Biochemist: The target is a cystatin-B-like protein from Misgurnus anguillicaudatus: MASNWSSEKEATPEIQEICNRMKPFAEGSVGLTFSVFIAKQYIFQFNEDTHKMKYSIRVQGQDYYIHLEVAKSPVEELKFINCLLPRTADDPLPHF

The starting nanobody, numbered sequentially, is: QVQLVESGGGLVQPGGSLRLSCAASGFLLKDYFVSWVRQAPGEGFEWVSSITKGGNTLDGDSAKGRFTTSRDDAKNTLYLQMSNLQPEDTGVYYCATFELSARGRLLGSWGQGTQVTVSS

In silico complex, binder last:
């Protein structure tokens, strides 16, 4: 059975903390430094078989948005998966 | 209709300079990440330089210290100022929009290219 992604939700302080921890990995992957990195919205998916959480997060940068993909499991706190830029506020958050 | 049109190529002697232009129509360059890429005869494409929406530049190894990318928003035009040109810089130069991801760069719209030839 395919797992469902949530509807879009407004970022919380907990989501911002995830972004802060993933920021260096996102920067390293694309060779940029982000002077602004503010979580705006997110969607998530929980896999009932693996207990893995996936987060797809809209992050506001200085002049563009960034789509950030992060995974979490019971044995691994957080893992950077991907980012994509530039995005607009209207670009839908990806399922991955 | 989105278009990118490169110009300013030509024949130049080693050590010379050249300024390439990339004029955009149908969209604003400042809303995109844009790159200069080049292709030598019989070779693959090589990234030369890029500019982000915010105006930050990213230079490829071949461009560092010799090439400068800039953008004139009023003219909707991207520039590549090349100096100290050498025969290995010979090729067709293109501008292209792009996106960045952890898995690499994703090219969007391309121009038709402008020929740069560096020869004695």
């Amino acid at each position: 059975m395919a797992s469902n992604w949530s509807s879009e939700k407004e970022a919380t302080p907990e989501i911002q903390e995830i972004c802060n921890r993933m920021k260096p990995f996102a920067e390293g992957s694309v060779g940029l430094t982000f002077s602004v990195f503010i979580a705006k919205q997110y969607i998530f998916q929980f896999n009932e078989d693996t207990h893995k959480m996936k987060y797809s997060i809209r992050v506001q940068g200085q002049d563009y948005y960034i789509h950030l993909e992060v995974a979490k499991s019971p044995v691994e706190e957080l893992k950077f998966i991907n980012c994509l830029l530039p995005r607009t506020a209207d670009d839908p958050l990806p399922h991955f | 209709q989105v278009q990118l049109v490169e110009s300013g190529g030509g024949l130049v002697q080693p050590g010379g300079s050249l300024r390439l232009s990339c004029a955009a129509s149908g969209f604003l360059l400042k809303d995109y990440f844009v790159s200069w890429v080049r292709q030598a005869p019989g070779e693959g494409f090589e990234w030369v330089s890029s500019i982000t929406k915010g105006g930050n530049t990213l230079d490829g190894d071949s461009a560092k210290g010799r090439f400068t990318t800039s953008r004139d928003d009023a003219k909707n035009t991207l520039y590549l100022q090349m100096s100290n040109l050498q025969p290995e810089d010979t090729g067709v130069y293109y501008c292209a929009t792009f996106e960045l991801s952890a898995r690499g760069r994703l090219l969007g719209s391309w121009g038709q290219g402008t020929q740069v030839t560096v020869s004695s």

How does it sit?

Structural biologist: Every structure and outcome here is computed, with nothing measured. The binder's CDR3 runs along a target strand, with Leu100 and Ala102 pairing backbone to backbone with the target's Leu85 and Cys83. The binder's Glu99 forms a salt bridge to target Arg87, while CDR1 and CDR2 meet target loops around Leu32, Asp63, Tyr64 and Pro86.

Biochemist: What do Phe98Pro and Arg103Lys do in CDR3?

Structural biologist: They come out far behind in the prediction. Phe98 grazes the target's Pro86 and Arg103 rests on its Asn82, but the variant has no reliable pose. Proline may distort the loop, though the edits cannot be separated.

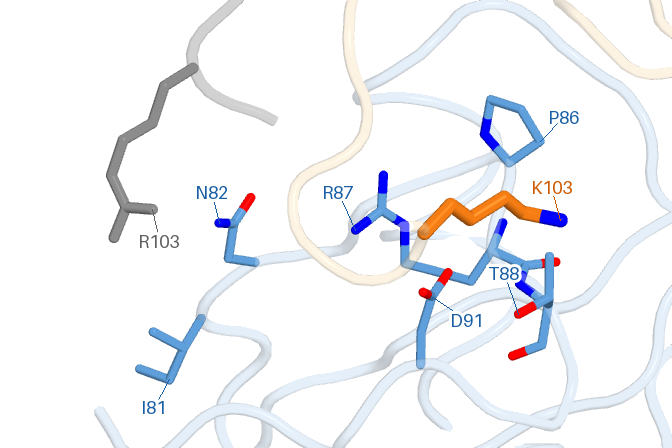
Arg103Lys overlaid on the parent's pose near target Asn82, with old side chains gray, new ones orange and target residues blue. The close-ups each come from a single predicted structure, whose polar contacts are dashed; the text counts only contacts that most of the models share.

Biochemist: And Glu99Asp with Leu100Ile?

Structural biologist: This step also falls far behind, with no dependable placement. In the parent sequence, Glu99 reaches the target's Arg87 and Leu100 nestles against its Val30, Leu32 and Leu85. A shorter acid or a differently branched side chain could upset that fit.

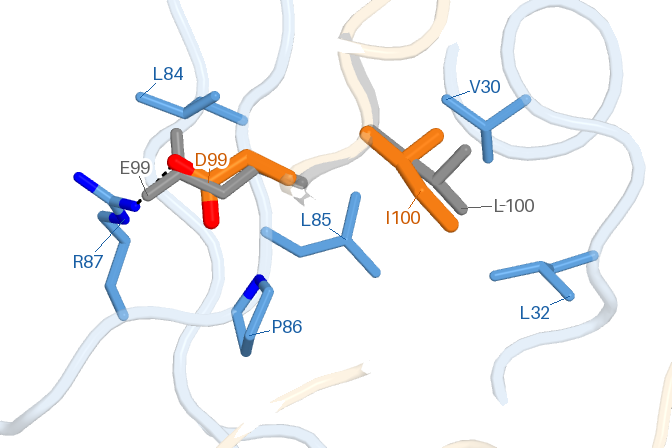
Glu99Asp and Leu100Ile near target Val30, Leu85 and Arg87.

Biochemist: How about Glu99Pro with Ser101Asn?

Structural biologist: The prediction puts them far behind and settles on no convincing pose. Proline removes the charge facing target Arg87 and constrains the backbone, while Ser101 only brushes the target around Leu84. Either edit could contribute.

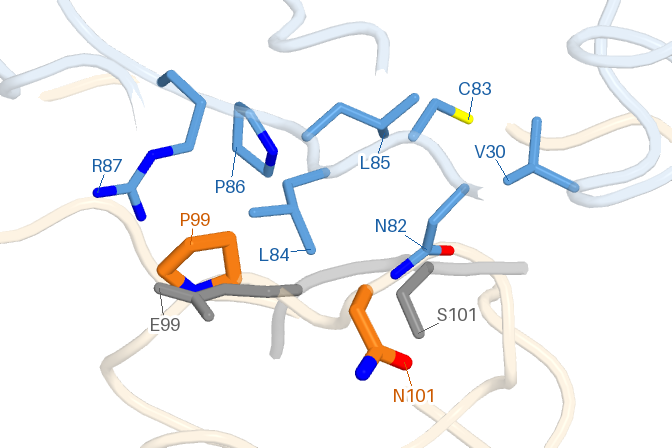
Glu99Pro and Ser101Asn near target Leu84 and Arg87.

Biochemist: What about Phe98Gly alone?

Structural biologist: It comes out ahead in the prediction and becomes the parent sequence. Glycine, like phenylalanine, hardly meets target Pro86. Elsewhere, the binder's Trp47 gains contact with target Leu32 and its Thr52 hydrogen-bonds to target Asp63, while its Phe33 leaves target Tyr64 and Leu85. Removing the ring may let the binder reseat.

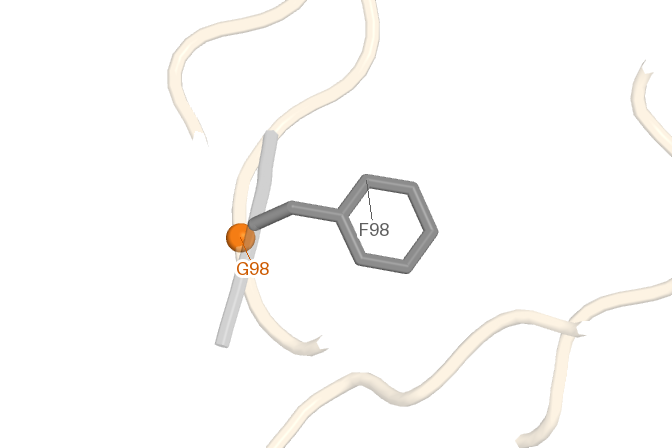
Phe98Gly, with no target residue near enough to draw.

Biochemist: And Asn56Tyr, in CDR2?

Structural biologist: That moves ahead too, and is kept. Asparagine touches the target's Gln62 and hydrogen-bonds to its Asp63, whereas tyrosine lies against both. The ring's broad surface plausibly outweighs the lost bond.

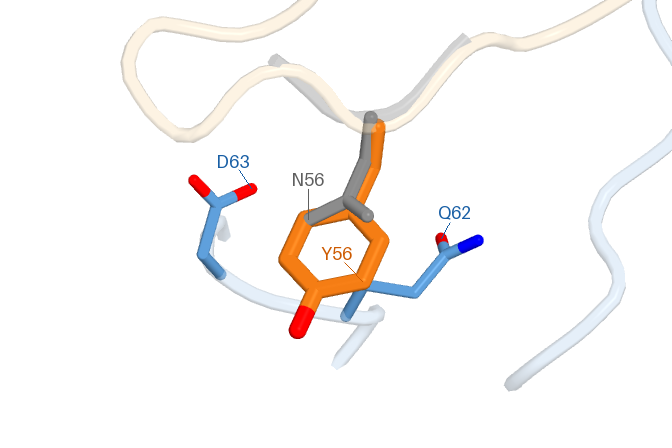
Asn56Tyr beside target Gln62 and Asp63.

Biochemist: What follows from Lys53His with Glu99Val?

Structural biologist: The pair comes out behind. In CDR2, histidine presses on target Asp63 and bonds to its backbone, where lysine now makes only glancing contact. Valine keeps target Leu84 but loses Pro86 and the Arg87 salt bridge. That loss is the likelier cause, though neither edit is isolated.

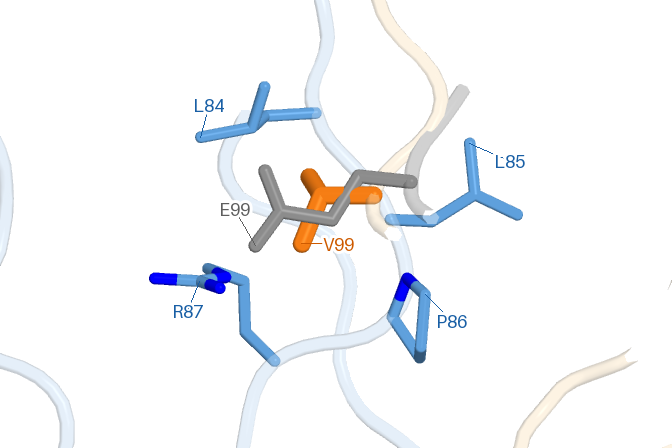
Glu99Val near target Leu84, Pro86 and Arg87.

Biochemist: And Gly104Asn with Leu106Gly, in CDR3?

Structural biologist: Together they come out ahead, and both join the parent sequence. Position 104 has no stable target contact before or after, and position 106 loses a faint one with target Leu84. However, the binder's Arg105 now meets target Val30, and its framework Lys64 hydrogen-bonds to target Thr33. The benefit looks indirect and cannot be assigned to either edit.

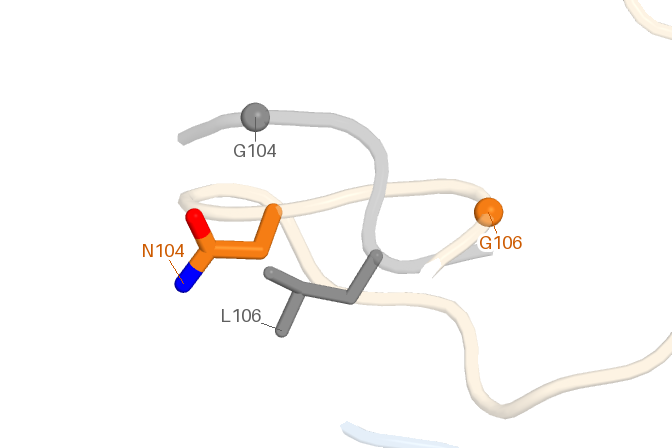
Gly104Asn and Leu106Gly with the two binders overlaid and no target residue near enough to draw.

Biochemist: How do Glu99Leu and Arg103Ser fare?

Structural biologist: They land behind in the prediction. Leucine preserves contact with the target's Leu84 and Pro86 but cannot pair with Arg87. Serine gives up the salt bridge that Arg103 now makes to target Glu69, and scarcely reaches Asn82. This step alone cannot say which loss matters.

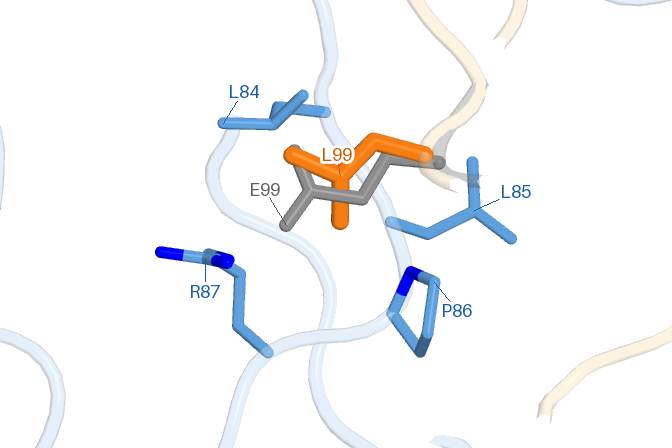
Glu99Leu near target Leu84, Pro86 and Arg87.

Biochemist: What does Thr52His do in CDR2?

Structural biologist: It drops far behind. Threonine hydrogen-bonds to the target's Asp63 and sits against its Tyr64, while histidine yields no trustworthy pose. The ring is probably too bulky for a spot suited to a small hydroxyl side chain.

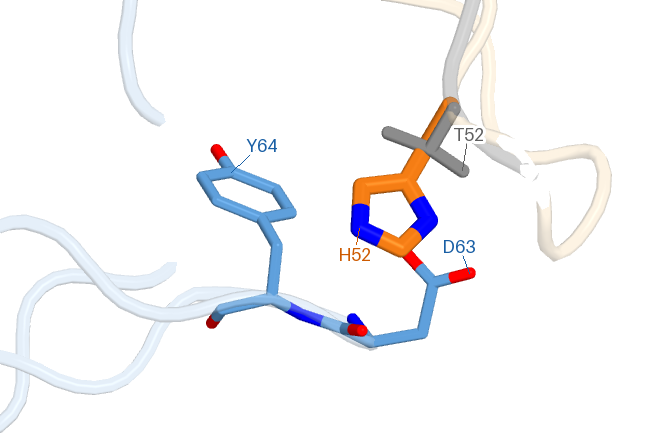
Thr52His overlaid on the parent's pose beside target Asp63 and Tyr64.

Biochemist: And Arg105Phe, in CDR3?

Structural biologist: The prediction places it behind. Arginine lies on the target's Val30 and bonds to the backbone of Ser29, both helical residues. Phenylalanine holds no lasting contact, and the binder's Lys64 also releases target Thr33. A long, flexible hydrogen-bond donor seems to suit this edge better.

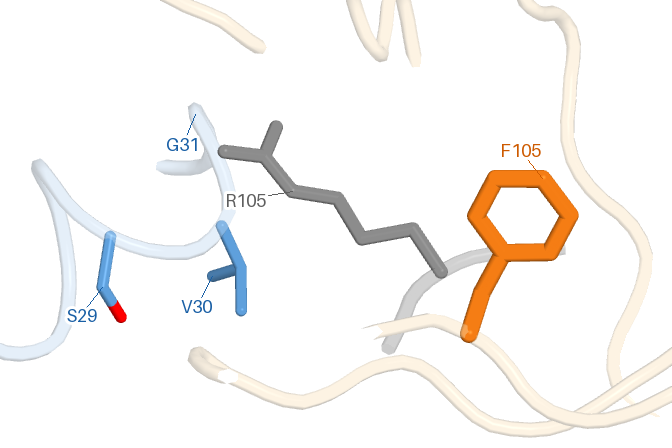
Arg105Phe near target Ser29, Val30 and Gly31.

Biochemist: What about Ser50Gly, in CDR2?

Structural biologist: It comes out far behind. Serine only skims target Leu32, so losing that touch hardly explains the drop. Other contacts shift: the binder's Asp61 gains a backbone bond to target Gly31, but its Gly54 loses one to target Asp63 and its Thr52 leaves target Tyr64. Serine may help hold CDR2 in shape.

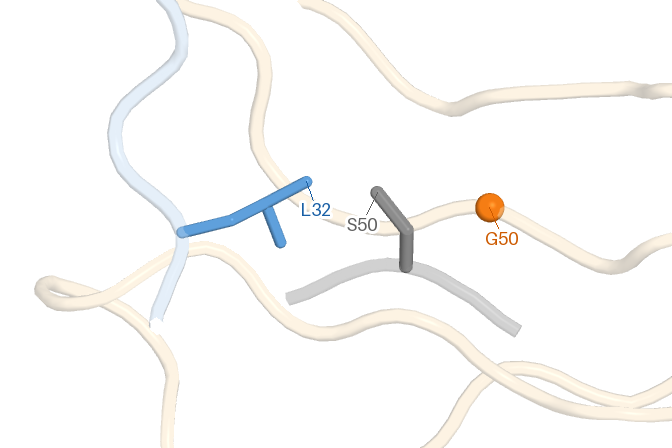
Ser50Gly near target Leu32.

Biochemist: And Ala102Gln, in CDR3?

Structural biologist: Glutamine ends up behind. It retains contact with the target's Phe80 and the bond to Asn82, and reaches Ser29, but loses alanine's packing against Asn82 and backbone pairing with Cys83. The larger side chain probably nudges the loop off the strand.

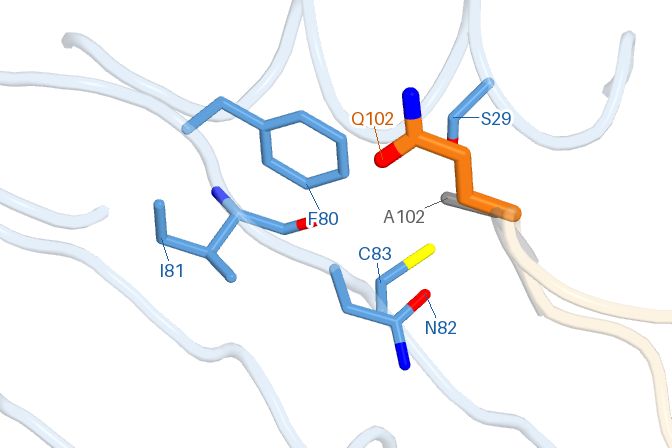
Ala102Gln among target Ser29, Phe80, Asn82 and Cys83.

Biochemist: What does Leu100Ile do by itself?

Structural biologist: It comes out about level, so leucine stays. Both hydrophobic side chains fit against the target's Val30 and Leu85, and the backbone bond to Leu85 survives. That casts suspicion on Glu99Asp in the earlier pair, although the parent sequence has since changed.

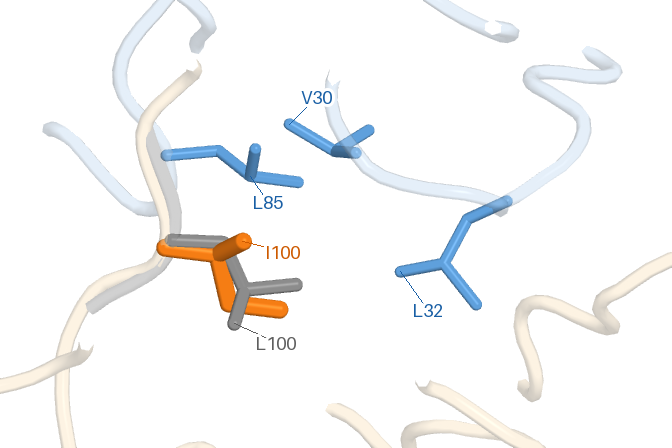
Leu100Ile near target Val30, Leu32 and Leu85.

Biochemist: And Arg103Ser by itself?

Structural biologist: The prediction is essentially unchanged, and arginine is retained. The salt bridge to target Glu69 and most contact with Asn82 disappear at little apparent cost. This points to Glu99Leu as the liability when the two are combined: salt bridges need not matter equally.

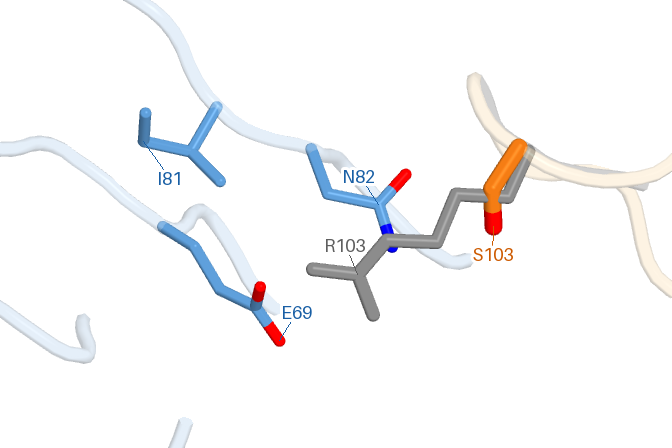
Arg103Ser near target Glu69 and Asn82.

Biochemist: How about Phe33Tyr with Asp59Gly?

Structural biologist: They finish far behind, without a credible pose. In the parent sequence, CDR1's Phe33 covers the target's Leu85 and Pro86, and CDR2's Asp59 pairs through its backbone with target Thr33. A hydroxyl might disturb the nonpolar patch, or glycine might loosen the pairing.

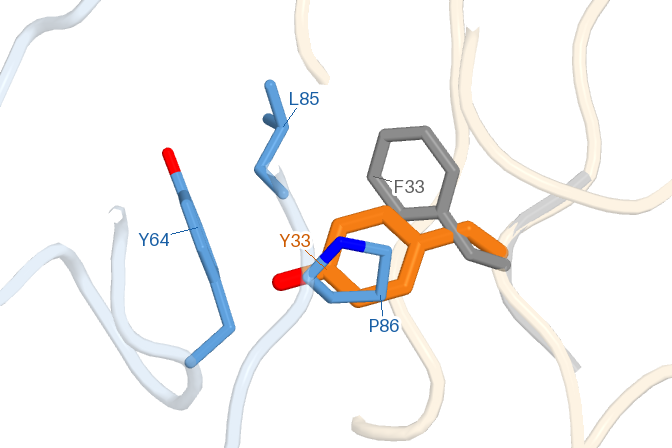
Phe33Tyr overlaid on the parent's pose near target Tyr64, Leu85 and Pro86.

Biochemist: And Gly54Asn, in CDR2?

Structural biologist: It comes out behind in the prediction. Asparagine keeps glycine's backbone bond to target Asp63 and adds side-chain bonding and packing there, while the binder's Arg105 slips off target Val30. The local contacts do not explain the result, but the turn may prefer glycine.

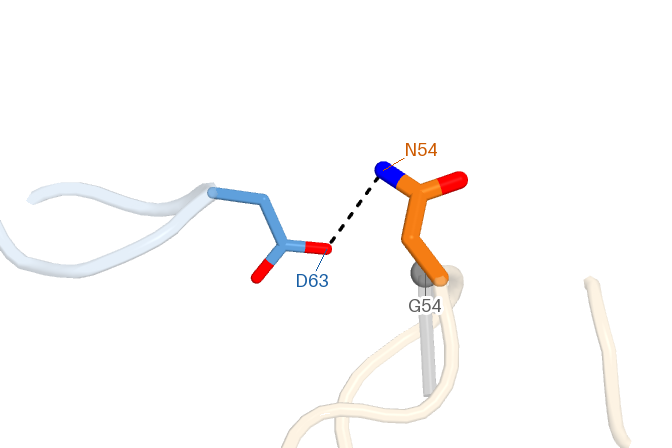
Gly54Asn beside target Asp63.

Biochemist: Which design is best overall?

Structural biologist: The one carrying Asn56Tyr, Phe98Gly, Gly104Asn and Leu106Gly. It comes out far ahead of the start, with a confidently predicted interface.

Its sequence is: QVQLVESGGGLVQPGGSLRLSCAASGFLLKDYFVSWVRQAPGEGFEWVSSITKGGYTLDGDSAKGRFTTSRDDAKNTLYLQMSNLQPEDTGVYYCATGELSARNRGLGSWGQGTQVTVSS

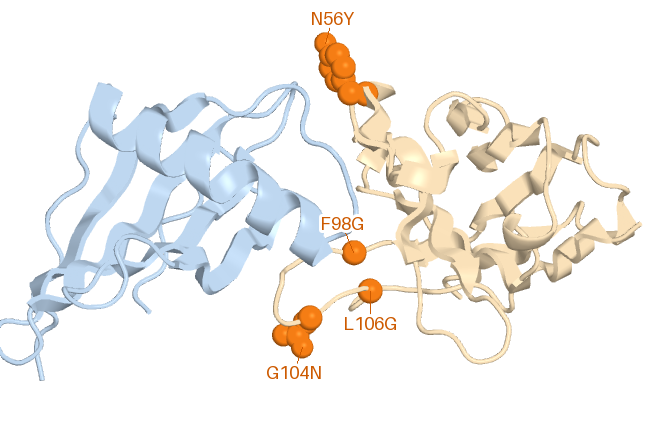
The final complex, with the target pale blue, the binder pale orange and side chains that differ from the start as orange spheres.

Biochemist: So what does this target want from a binder?

Structural biologist: The predictions favor a CDR3 paired with the target's strand at Cys83 and Leu85. That goes with glutamate at binder position 99 facing target Arg87, leucine or isoleucine at 100, small alanine at 102, and arginine at 105 reaching target Ser29 and Val30. Position 103 tolerates serine. Glycine is favored at 98, as is Asn104 together with Gly106, apparently for indirect reasons.

Around the target's Gln62, Asp63 and Tyr64, they favor the binder's compact Thr52, Gly54 and aromatic Tyr56, supported by Ser50. The binder's Phe33 covers target Leu85 and Pro86, its Trp47 and Leu58 meet target Leu32, and its Asp59 and Lys64 hold target Thr33.

They argue against added bulk at binder positions 52, 54 and 102, glycine at 50, phenylalanine at 105 and losing the glutamate at 99. Proline at 98 or 99 is also suspect, though it appears only alongside other edits.